# Design review: a minibinder against a Pseudomonas antitoxin

The target is an addiction module antitoxin from Pseudomonas, possibly a single domain of it.

Target sequence: MVDTELGLIAGKVDLRHFELLLEGTSIRAPALIEALREHLVDGLTASEAWTKHGVNMSQFSRRLDVIRAEHRRAATLSEFYPKR

Starting binder, 94 residues: SLITIPEIIAQIERYVAQQPDKKVYQKVLDHMKRPFALFAEDGKNEFTKEEHRQVMEQFIEGAEQALEAKGISDDNAEFNAALINTAKGMIAAQ

Predicted starting complex, target first:
């Protein structure tokens, strides 16, 4: 139903945006955080990022889904916080 | 040889459909689809026989690590054993 890529295009996520999304999750492992950052912020492919940091493919995939879910939640909530 | 993501998923679906424990194996199928969605997003839609084997081995490694975890629940142990069986089935089918 919802395309998980629409709001978080790999390589196009602002670093501060990534940090804020991460704060809304329980993700703590440094290697996993770096792999997710290099994918979303710096634009490495998912497989390059998890391979580089020695992160298991399934764990990377699950945690990326967690960040994308937090993004969708935040995007929905933003309707209640006008920019003015 | 190259095998596409839809062909890989179809192989997993056929394996899962043959298993008596449909609930556990549906979770396995859902789990295995996630990394393939990421490969597709990155533009990798086809795999060599060796690449396909390596991906299945990563599923096995992850499941084996989970099975070694202290305090693993019976449900999680069952899930990870089914995941190993499925990934090994995919390697054997090649």
């Amino acid at each position: 139903m919802v395309d998980t890529e629409l709001g978080l295009i790999a390589g196009k996520v602002d670093l501060r945006h990534f940090e804020l999304l991460l704060e809304g999750t329980s993700i703590r492992a440094p290697a996993l955080i770096e792999a997710l950052r290099e994918h979303l912020v710096d634009g490495l492919t998912a497989s390059e990022a998890w391979t580089k940091h020695g992160v298991n493919m399934s764990q990377f995939s699950r945690r990326l889904d967690v960040i994308r879910a937090e993004h969708r939640r935040a995007a929905t909530l933003s309707e209640f916080y006008p920019k003015r | 040889s190259l095998i596409t993501i839809p062909e890989i998923i179809a192989q997993i679906e056929r394996y899962v459909a043959q298993q008596p424990d449909k609930k556990v194996y549906q979770k396995v199928l859902d789990h295995m689809k996630r990394p393939f969605a990421l490969f597709a997003e990155d533009g990798k839609n086809e795999f060599t026989k060796e690449e396909h084997r390596q991906v299945m081995e990563q599923f096995i490694e992850g499941a084996e690590q989970a099975l070694e975890a202290k305090g693993i629940s019976d449900d999680n142990a069952e899930f990870n054993a089914a995941l190993i069986n499925t990934a090994k089935g995919m390697i054997a089918a090649q």

The site is mostly helical, taking in target Thr45 to Ser47, Trp50 and much of the stretch from Asn56 to Arg68. The binder's second helix lies across it, and its third helix meets target Asn56 and Met57. All structures and outcomes here are computed predictions, untested by experiment. Each mutant is made from, and compared with, the best design so far, called the reference.

## Mutant 1

Binder leucine 38 goes to valine, glutamate 41 to aspartate and phenylalanine 59 to tryptophan. Leu38 rests against target Ala46, Phe60, Ser61 and Leu64, Glu41 pairs with target Arg68, and Phe59 touches target Met57. The calculation disfavors the mutant, and no reliable complex emerges. Lost reach or added bulk could be responsible.

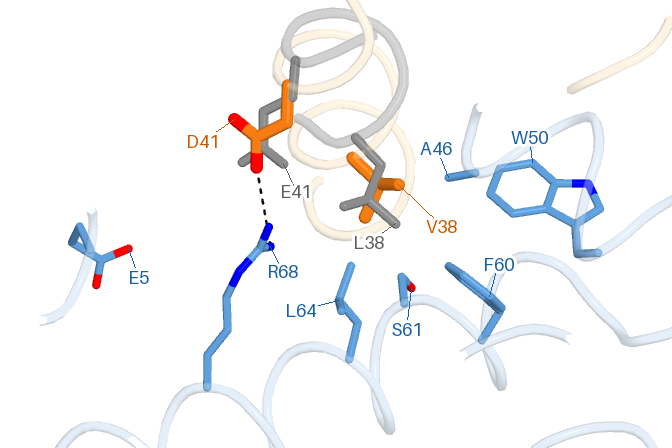
Leucine 38 to valine and glutamate 41 to aspartate near target Ala46, Leu64 and Arg68, with old side chains gray, new ones orange and target residues blue. Throughout, dashed lines are the polar contacts of just the one model drawn; a bond that most other predictions lack is treated as absent in the text.

## Mutant 2

Binder proline 35, which touches target Met57, changes to aspartate, and alanine 77, which has no stable contact, to leucine. The pair is favored by the calculation and becomes the reference. Asp35 keeps the Met57 contact and hydrogen bonds to target Ser58 and Ser61. Leu77 stays out of the interface, making aspartate the likelier cause.

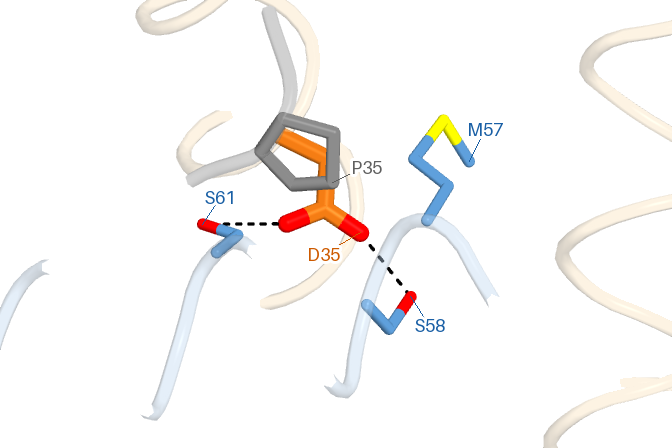
Proline 35 to aspartate beside target Met57, Ser58 and Ser61.

## Mutant 3

Binder aspartate 35, bonded to those two serines, returns to proline. The calculation disfavors the reversal, so Asp35 stays. Proline touches target Met57 and Ser61, but its ring cannot form hydrogen bonds, which appear useful in this background.

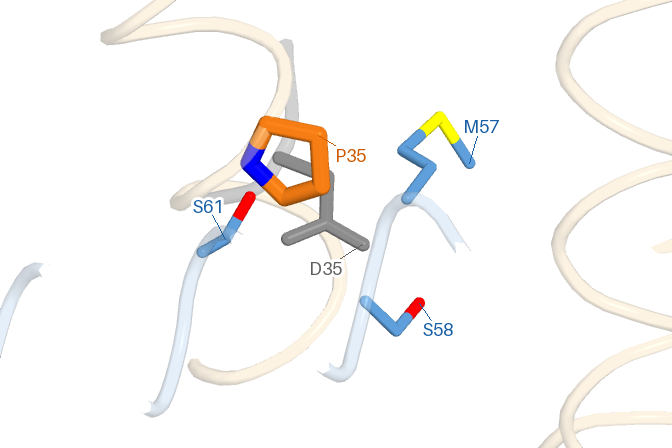
Aspartate 35 to proline beside target Met57, Ser58 and Ser61.

## Mutant 4

Binder alanine 66 goes to glycine, leucine 77 back to alanine and asparagine 80 to glutamate. None of the old residues touches the target consistently. The calculation favors this mutant, and all three mutations carry forward. Glu80, on the fourth helix, forms a salt bridge with target Arg62, and Gly66 grazes target Gln59. Binder His31 settles against target Ser58 and Arg62, while Asp35 releases Ser58. The charge pair is a plausible cause, though this mutant does not isolate it.

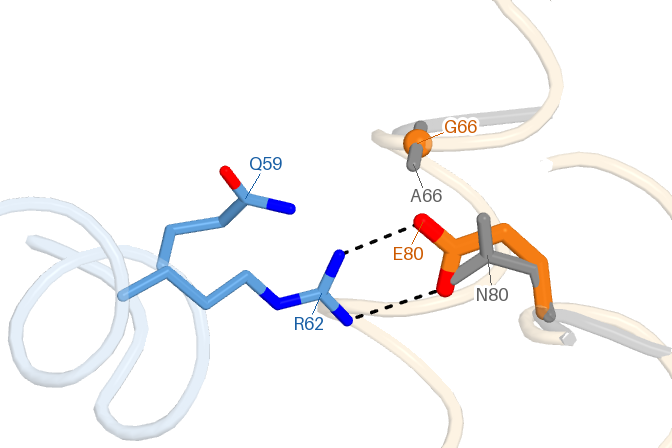
Asparagine 80 to glutamate and alanine 66 to glycine near target Gln59 and Arg62, with the old binder overlaid on the new pose.

## Mutant 5

Binder glutamate 80, the partner of target Arg62, reverts to asparagine. This is disfavored by the calculation. The salt bridge disappears and binder His31 loses its new packing, although Asp35 regains target Ser58. Since Gly66 and Ala77 remain, Glu80 evidently contributes in its own right.

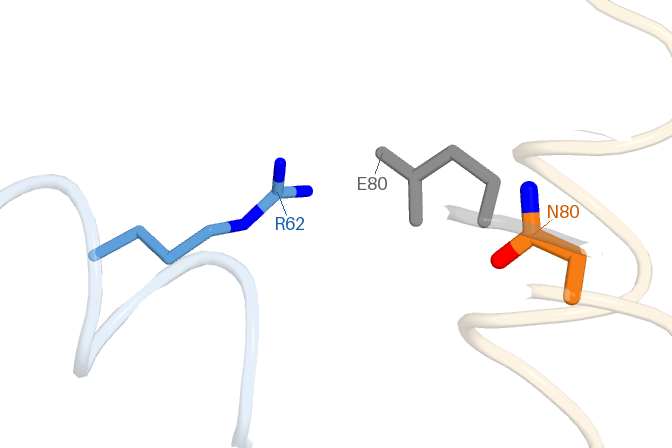
Glutamate 80 to asparagine near target Arg62.

## Mutant 6

Binder glutamate 61, which only brushes target Asn56 from the third helix, changes to arginine. The calculation strongly disfavors it. Arginine makes the same glancing contact, so the contacts do not explain the result. A longer-range effect of reversing the charge is possible.

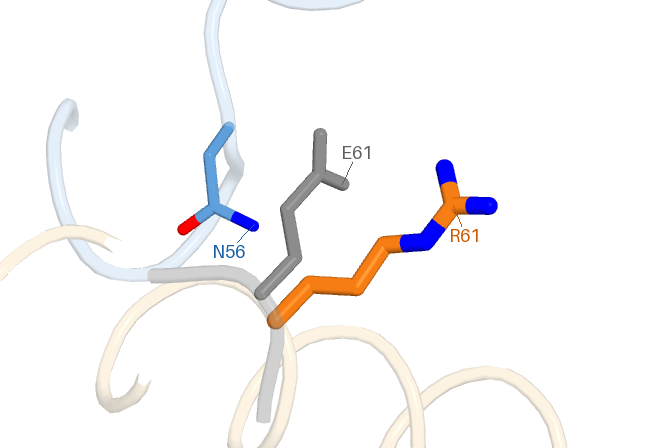
Glutamate 61 to arginine near target Asn56.

## Mutant 7

Binder aspartate 35, now touching target Met57 and hydrogen bonded to Ser61, changes to histidine. The mutant is disfavored. Histidine keeps both contacts and reaches target Trp50, but binder Phe59 comes off Met57 and His31 loses its packing against target Ser58. The larger ring may unsettle its neighbors.

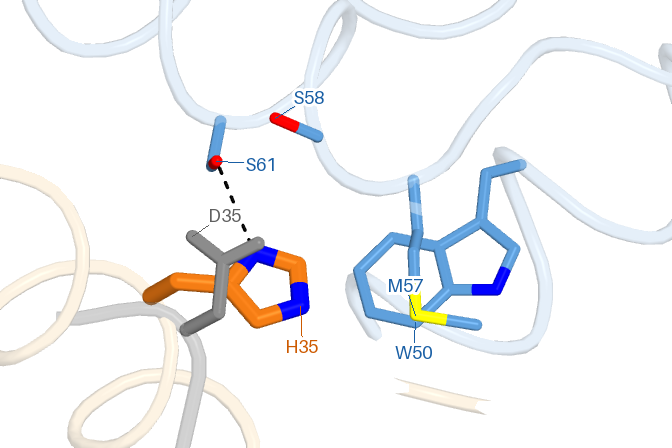
Aspartate 35 to histidine among target Trp50, Met57, Ser58 and Ser61.

## Mutant 8

Binder arginine 34 goes to glutamate and phenylalanine 39 to tryptophan. Arg34 forms a salt bridge with target Asp65, and Phe39 lies against target Trp50 and Met57. The pair is strongly disfavored by the calculation, which cannot place the binder with confidence. Glutamate probably repels Asp65 and tryptophan may be too large, but their effects cannot be separated.

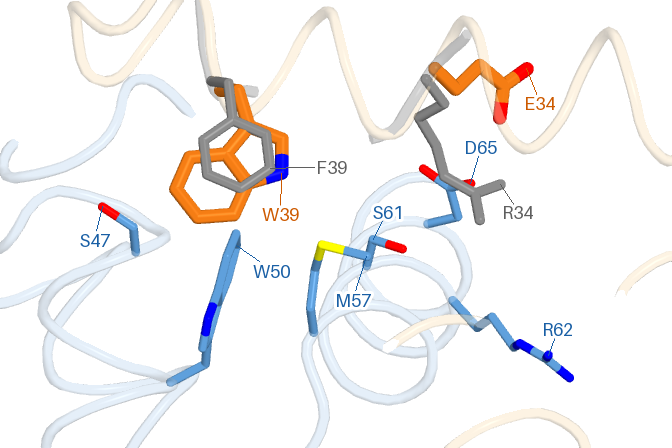
Arginine 34 to glutamate and phenylalanine 39 to tryptophan, overlaid on the reference pose near target Trp50, Met57 and Asp65.

## Mutant 9

Binder aspartate 35 goes to glutamine, leucine 38 to phenylalanine and phenylalanine 39 to asparagine. Together the old residues cover target Ala46, Trp50, Met57, Ser61 and Leu64. The calculation disfavors this by a wide margin. Gln35 preserves the aspartate's contacts and Phe38 adds Trp50, but Asn39 leaves the interface, and binder Asp42 loses its bond to the Ala46 backbone. Removing the ring at position 39 is a likely cost, though not isolated here.

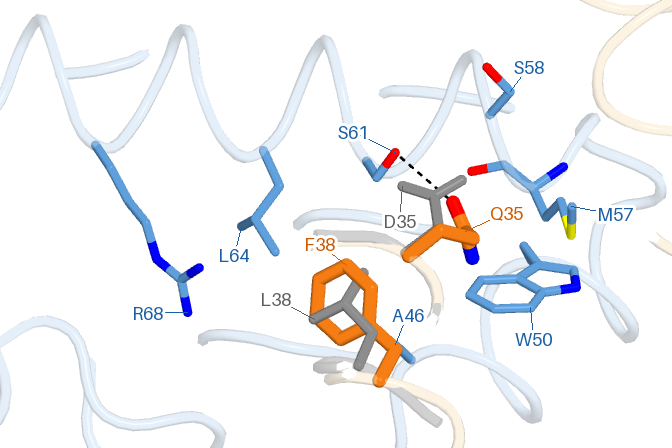
Leucine 38 to phenylalanine and aspartate 35 to glutamine near target Ala46, Trp50, Met57, Ser61 and Leu64.

## Mutant 10

Binder leucine 38, nestled among target Ala46, Ser61 and Leu64, changes to valine on its own. The calculation disfavors the mutation. Valine only skims Ala46 and Leu64, suggesting that it is too short to fill the space. A regained salt bridge between binder Glu41 and target Arg68 does not compensate.

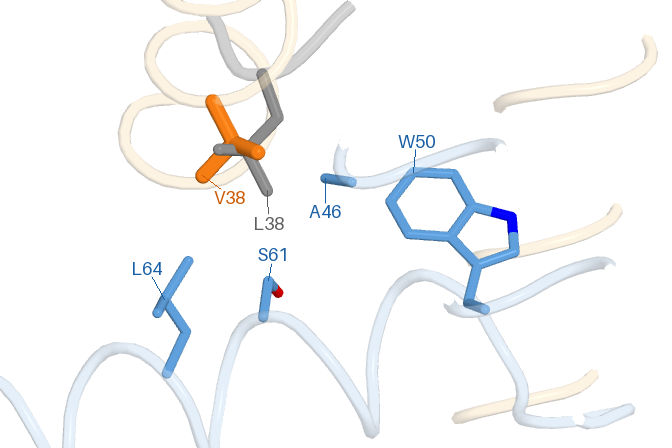
Leucine 38 to valine among target Ala46, Trp50, Ser61 and Leu64.

## Mutant 11

Binder phenylalanine 79, in light contact with target Arg62, changes to isoleucine. This mutant is disfavored. Ile79 has no lasting target contact, and binder His31 loses its packing against target Ser58. The ring may support this edge of the interface, but the evidence is thin.

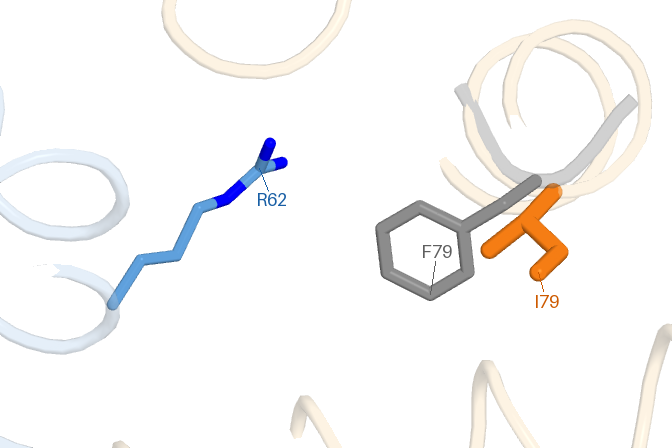
Phenylalanine 79 to isoleucine near target Arg62.

## Mutant 12

Binder glutamate 80, paired with target Arg62, changes to threonine. The calculation disfavors the substitution. Thr80 makes no stable contact, binder His31 loses packing, and the backbone of binder Gly62 loses its bond to target Gln59. Like asparagine, threonine seems to lack the length and charge to engage Arg62.

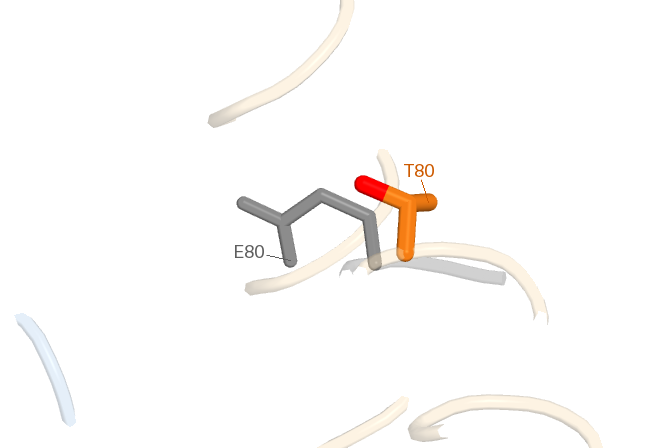
Glutamate 80 to threonine, with the old binder overlaid on the new pose.

## Mutant 13

Binder aspartate 35, in contact with target Met57 and Ser61, changes to proline, now alongside Gly66, Ala77 and Glu80. It is favored by the calculation and becomes the reference. Proline rests against both target residues, and binder Leu38 recovers target Phe60. The same mutation is disfavored in mutant 3, where aspartate also bonds to target Ser58. With that bond already gone, replacing aspartate may cost less than the new packing returns.

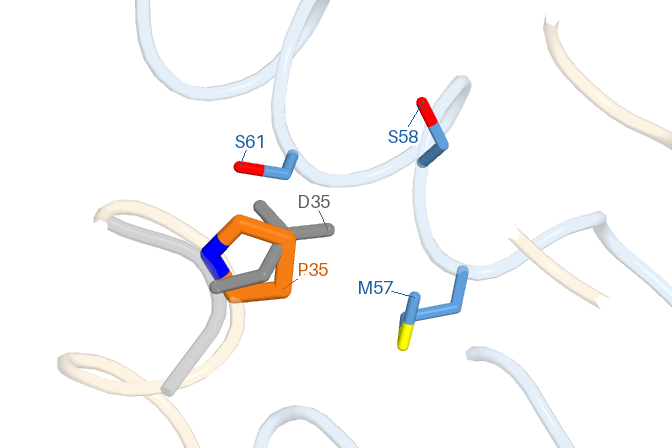
Aspartate 35 to proline near target Met57, Ser58 and Ser61.

## Mutant 14

Binder aspartate 42 changes to phenylalanine. The aspartate touches target Thr45 and hydrogen bonds to the backbone of Ala46 and Ser47, as well as the Ser47 side chain. The calculation strongly disfavors the mutant. Phe42 lies against target His39 and Thr45 with none of those bonds, and binder Leu38 slips off target Phe60 and Ser61. Aspartate probably caps the exposed amide groups at the start of this target helix, which a phenyl ring cannot do.

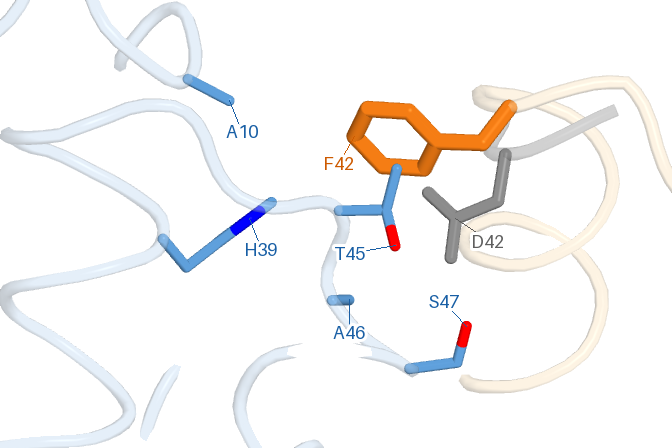
Aspartate 42 to phenylalanine near target His39, Thr45, Ala46 and Ser47.

## Mutant 15

Binder phenylalanine 59, which covers target Met57 and Ser58, changes to methionine. The result is disfavored by the calculation. Met59 retains only the Met57 contact. A flexible chain probably covers this surface less well than a flat, rigid ring.

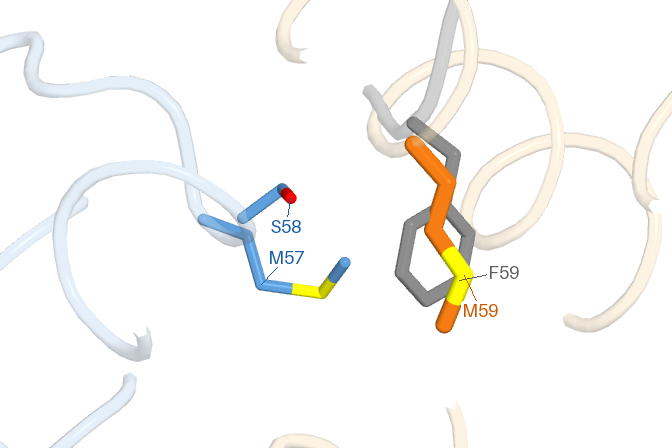
Phenylalanine 59 to methionine beside target Met57 and Ser58.

## Mutant 16

Binder aspartate 42 goes to methionine and glutamate 80 to tryptophan. The first acid engages target Thr45 to Ser47, and the second target Arg62. The calculation heavily disfavors the pair and yields no dependable binding arrangement. Two polar anchors are presumably lost at once, consistent with the single mutations at these positions.

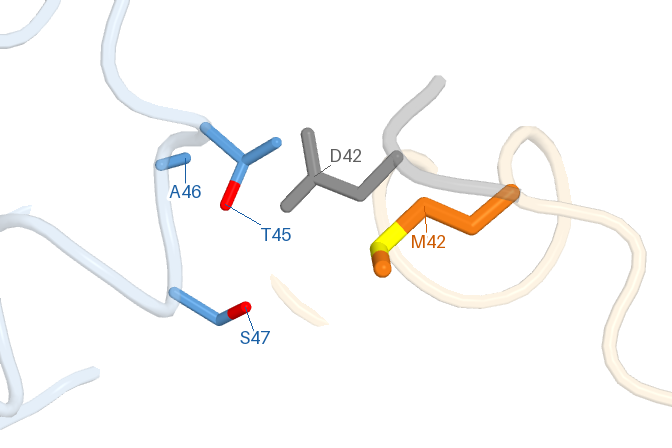
Aspartate 42 to methionine, overlaid on the reference pose near target Thr45, Ala46 and Ser47.

## Mutant 17

Binder proline 35 goes to threonine, asparagine 76 to aspartate and leucine 83 to aspartate. Pro35 touches target Met57 and Ser61, Asn76 has no regular target partner, and Leu83 grazes target Arg62. The calculation is essentially indifferent, so the reference stands. Thr35 adds a hydrogen bond to Ser61 and Asp83 a salt bridge to Arg62, while Asp76 stays clear. Extra contacts need not improve the predicted interface.

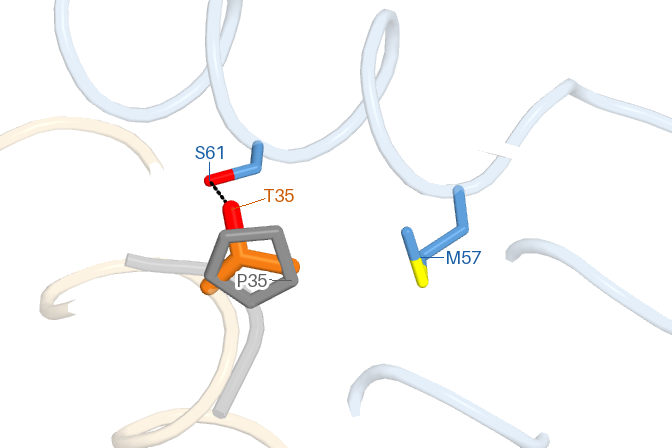
Proline 35 to threonine beside target Met57 and Ser61.

## Mutant 18

Binder proline 35, against target Met57 and Ser61, changes to threonine alone. The calculation favors it, and it becomes the reference. Threonine keeps both packing contacts and hydrogen bonds to Ser61, while binder His31 regains its packing against target Ser58. Its methyl and hydroxyl groups seem to suit this half-polar spot without histidine's bulk. The two aspartates in mutant 17 apparently cancel this gain, perhaps by crowding negative charge around binder Glu80.

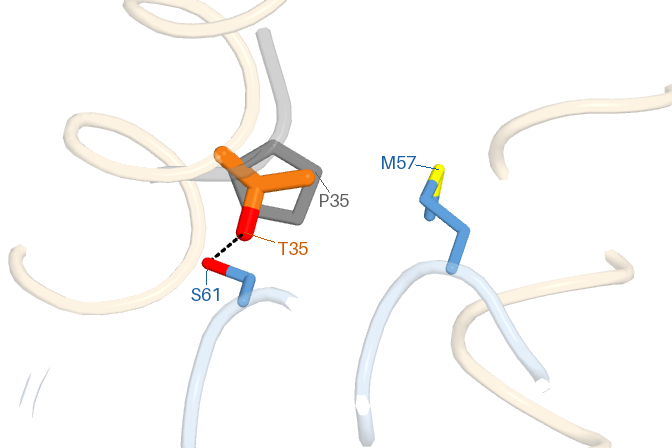
Proline 35 to threonine with target Met57 and Ser61.

## The final design

Mutant 18 is the best overall. The calculation strongly favors it over the start, and its interface is predicted with confidence. It carries proline 35 to threonine, alanine 66 to glycine and asparagine 80 to glutamate. The glycine is never tested alone, so its contribution is unknown.

Final sequence: SLITIPEIIAQIERYVAQQPDKKVYQKVLDHMKRTFALFAEDGKNEFTKEEHRQVMEQFIEGAEQGLEAKGISDDNAEFEAALINTAKGMIAAQ

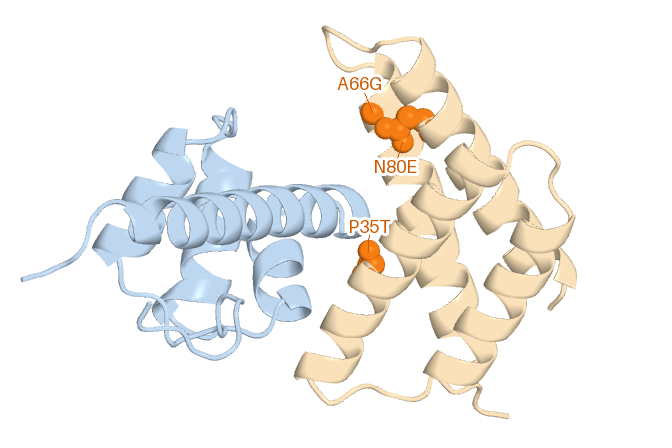
The final complex, with the target pale blue, the binder pale orange and side chains that differ from the start as orange spheres.

The predictions favor a hydrophobic center flanked by polar anchors. In the center, binder Leu38 reaches target Ala46, Phe60 and Leu64, while binder Phe39, Val55 and Phe59 gather around target Met57. Binder position 35 does best with threonine, a small side chain that both packs and hydrogen bonds, although preferences there shift with the surrounding sequence.

Around that center, the predictions favor an aspartate at binder position 42 for the backbone of target Ala46 and Ser47, and a glutamate at 80 for target Arg62. The best design also keeps binder Arg34 paired with target Asp65, and binder His31 against target Ser58 and Arg62.

The predictions argue against valine at binder position 38, hydrophobic replacements for Asp42, short neutral residues at 80, methionine at 59 and added acids at 76 and 83 together. Arginine at 61 and isoleucine at 79 are also disfavored, so even a position with little target contact may not be free to change.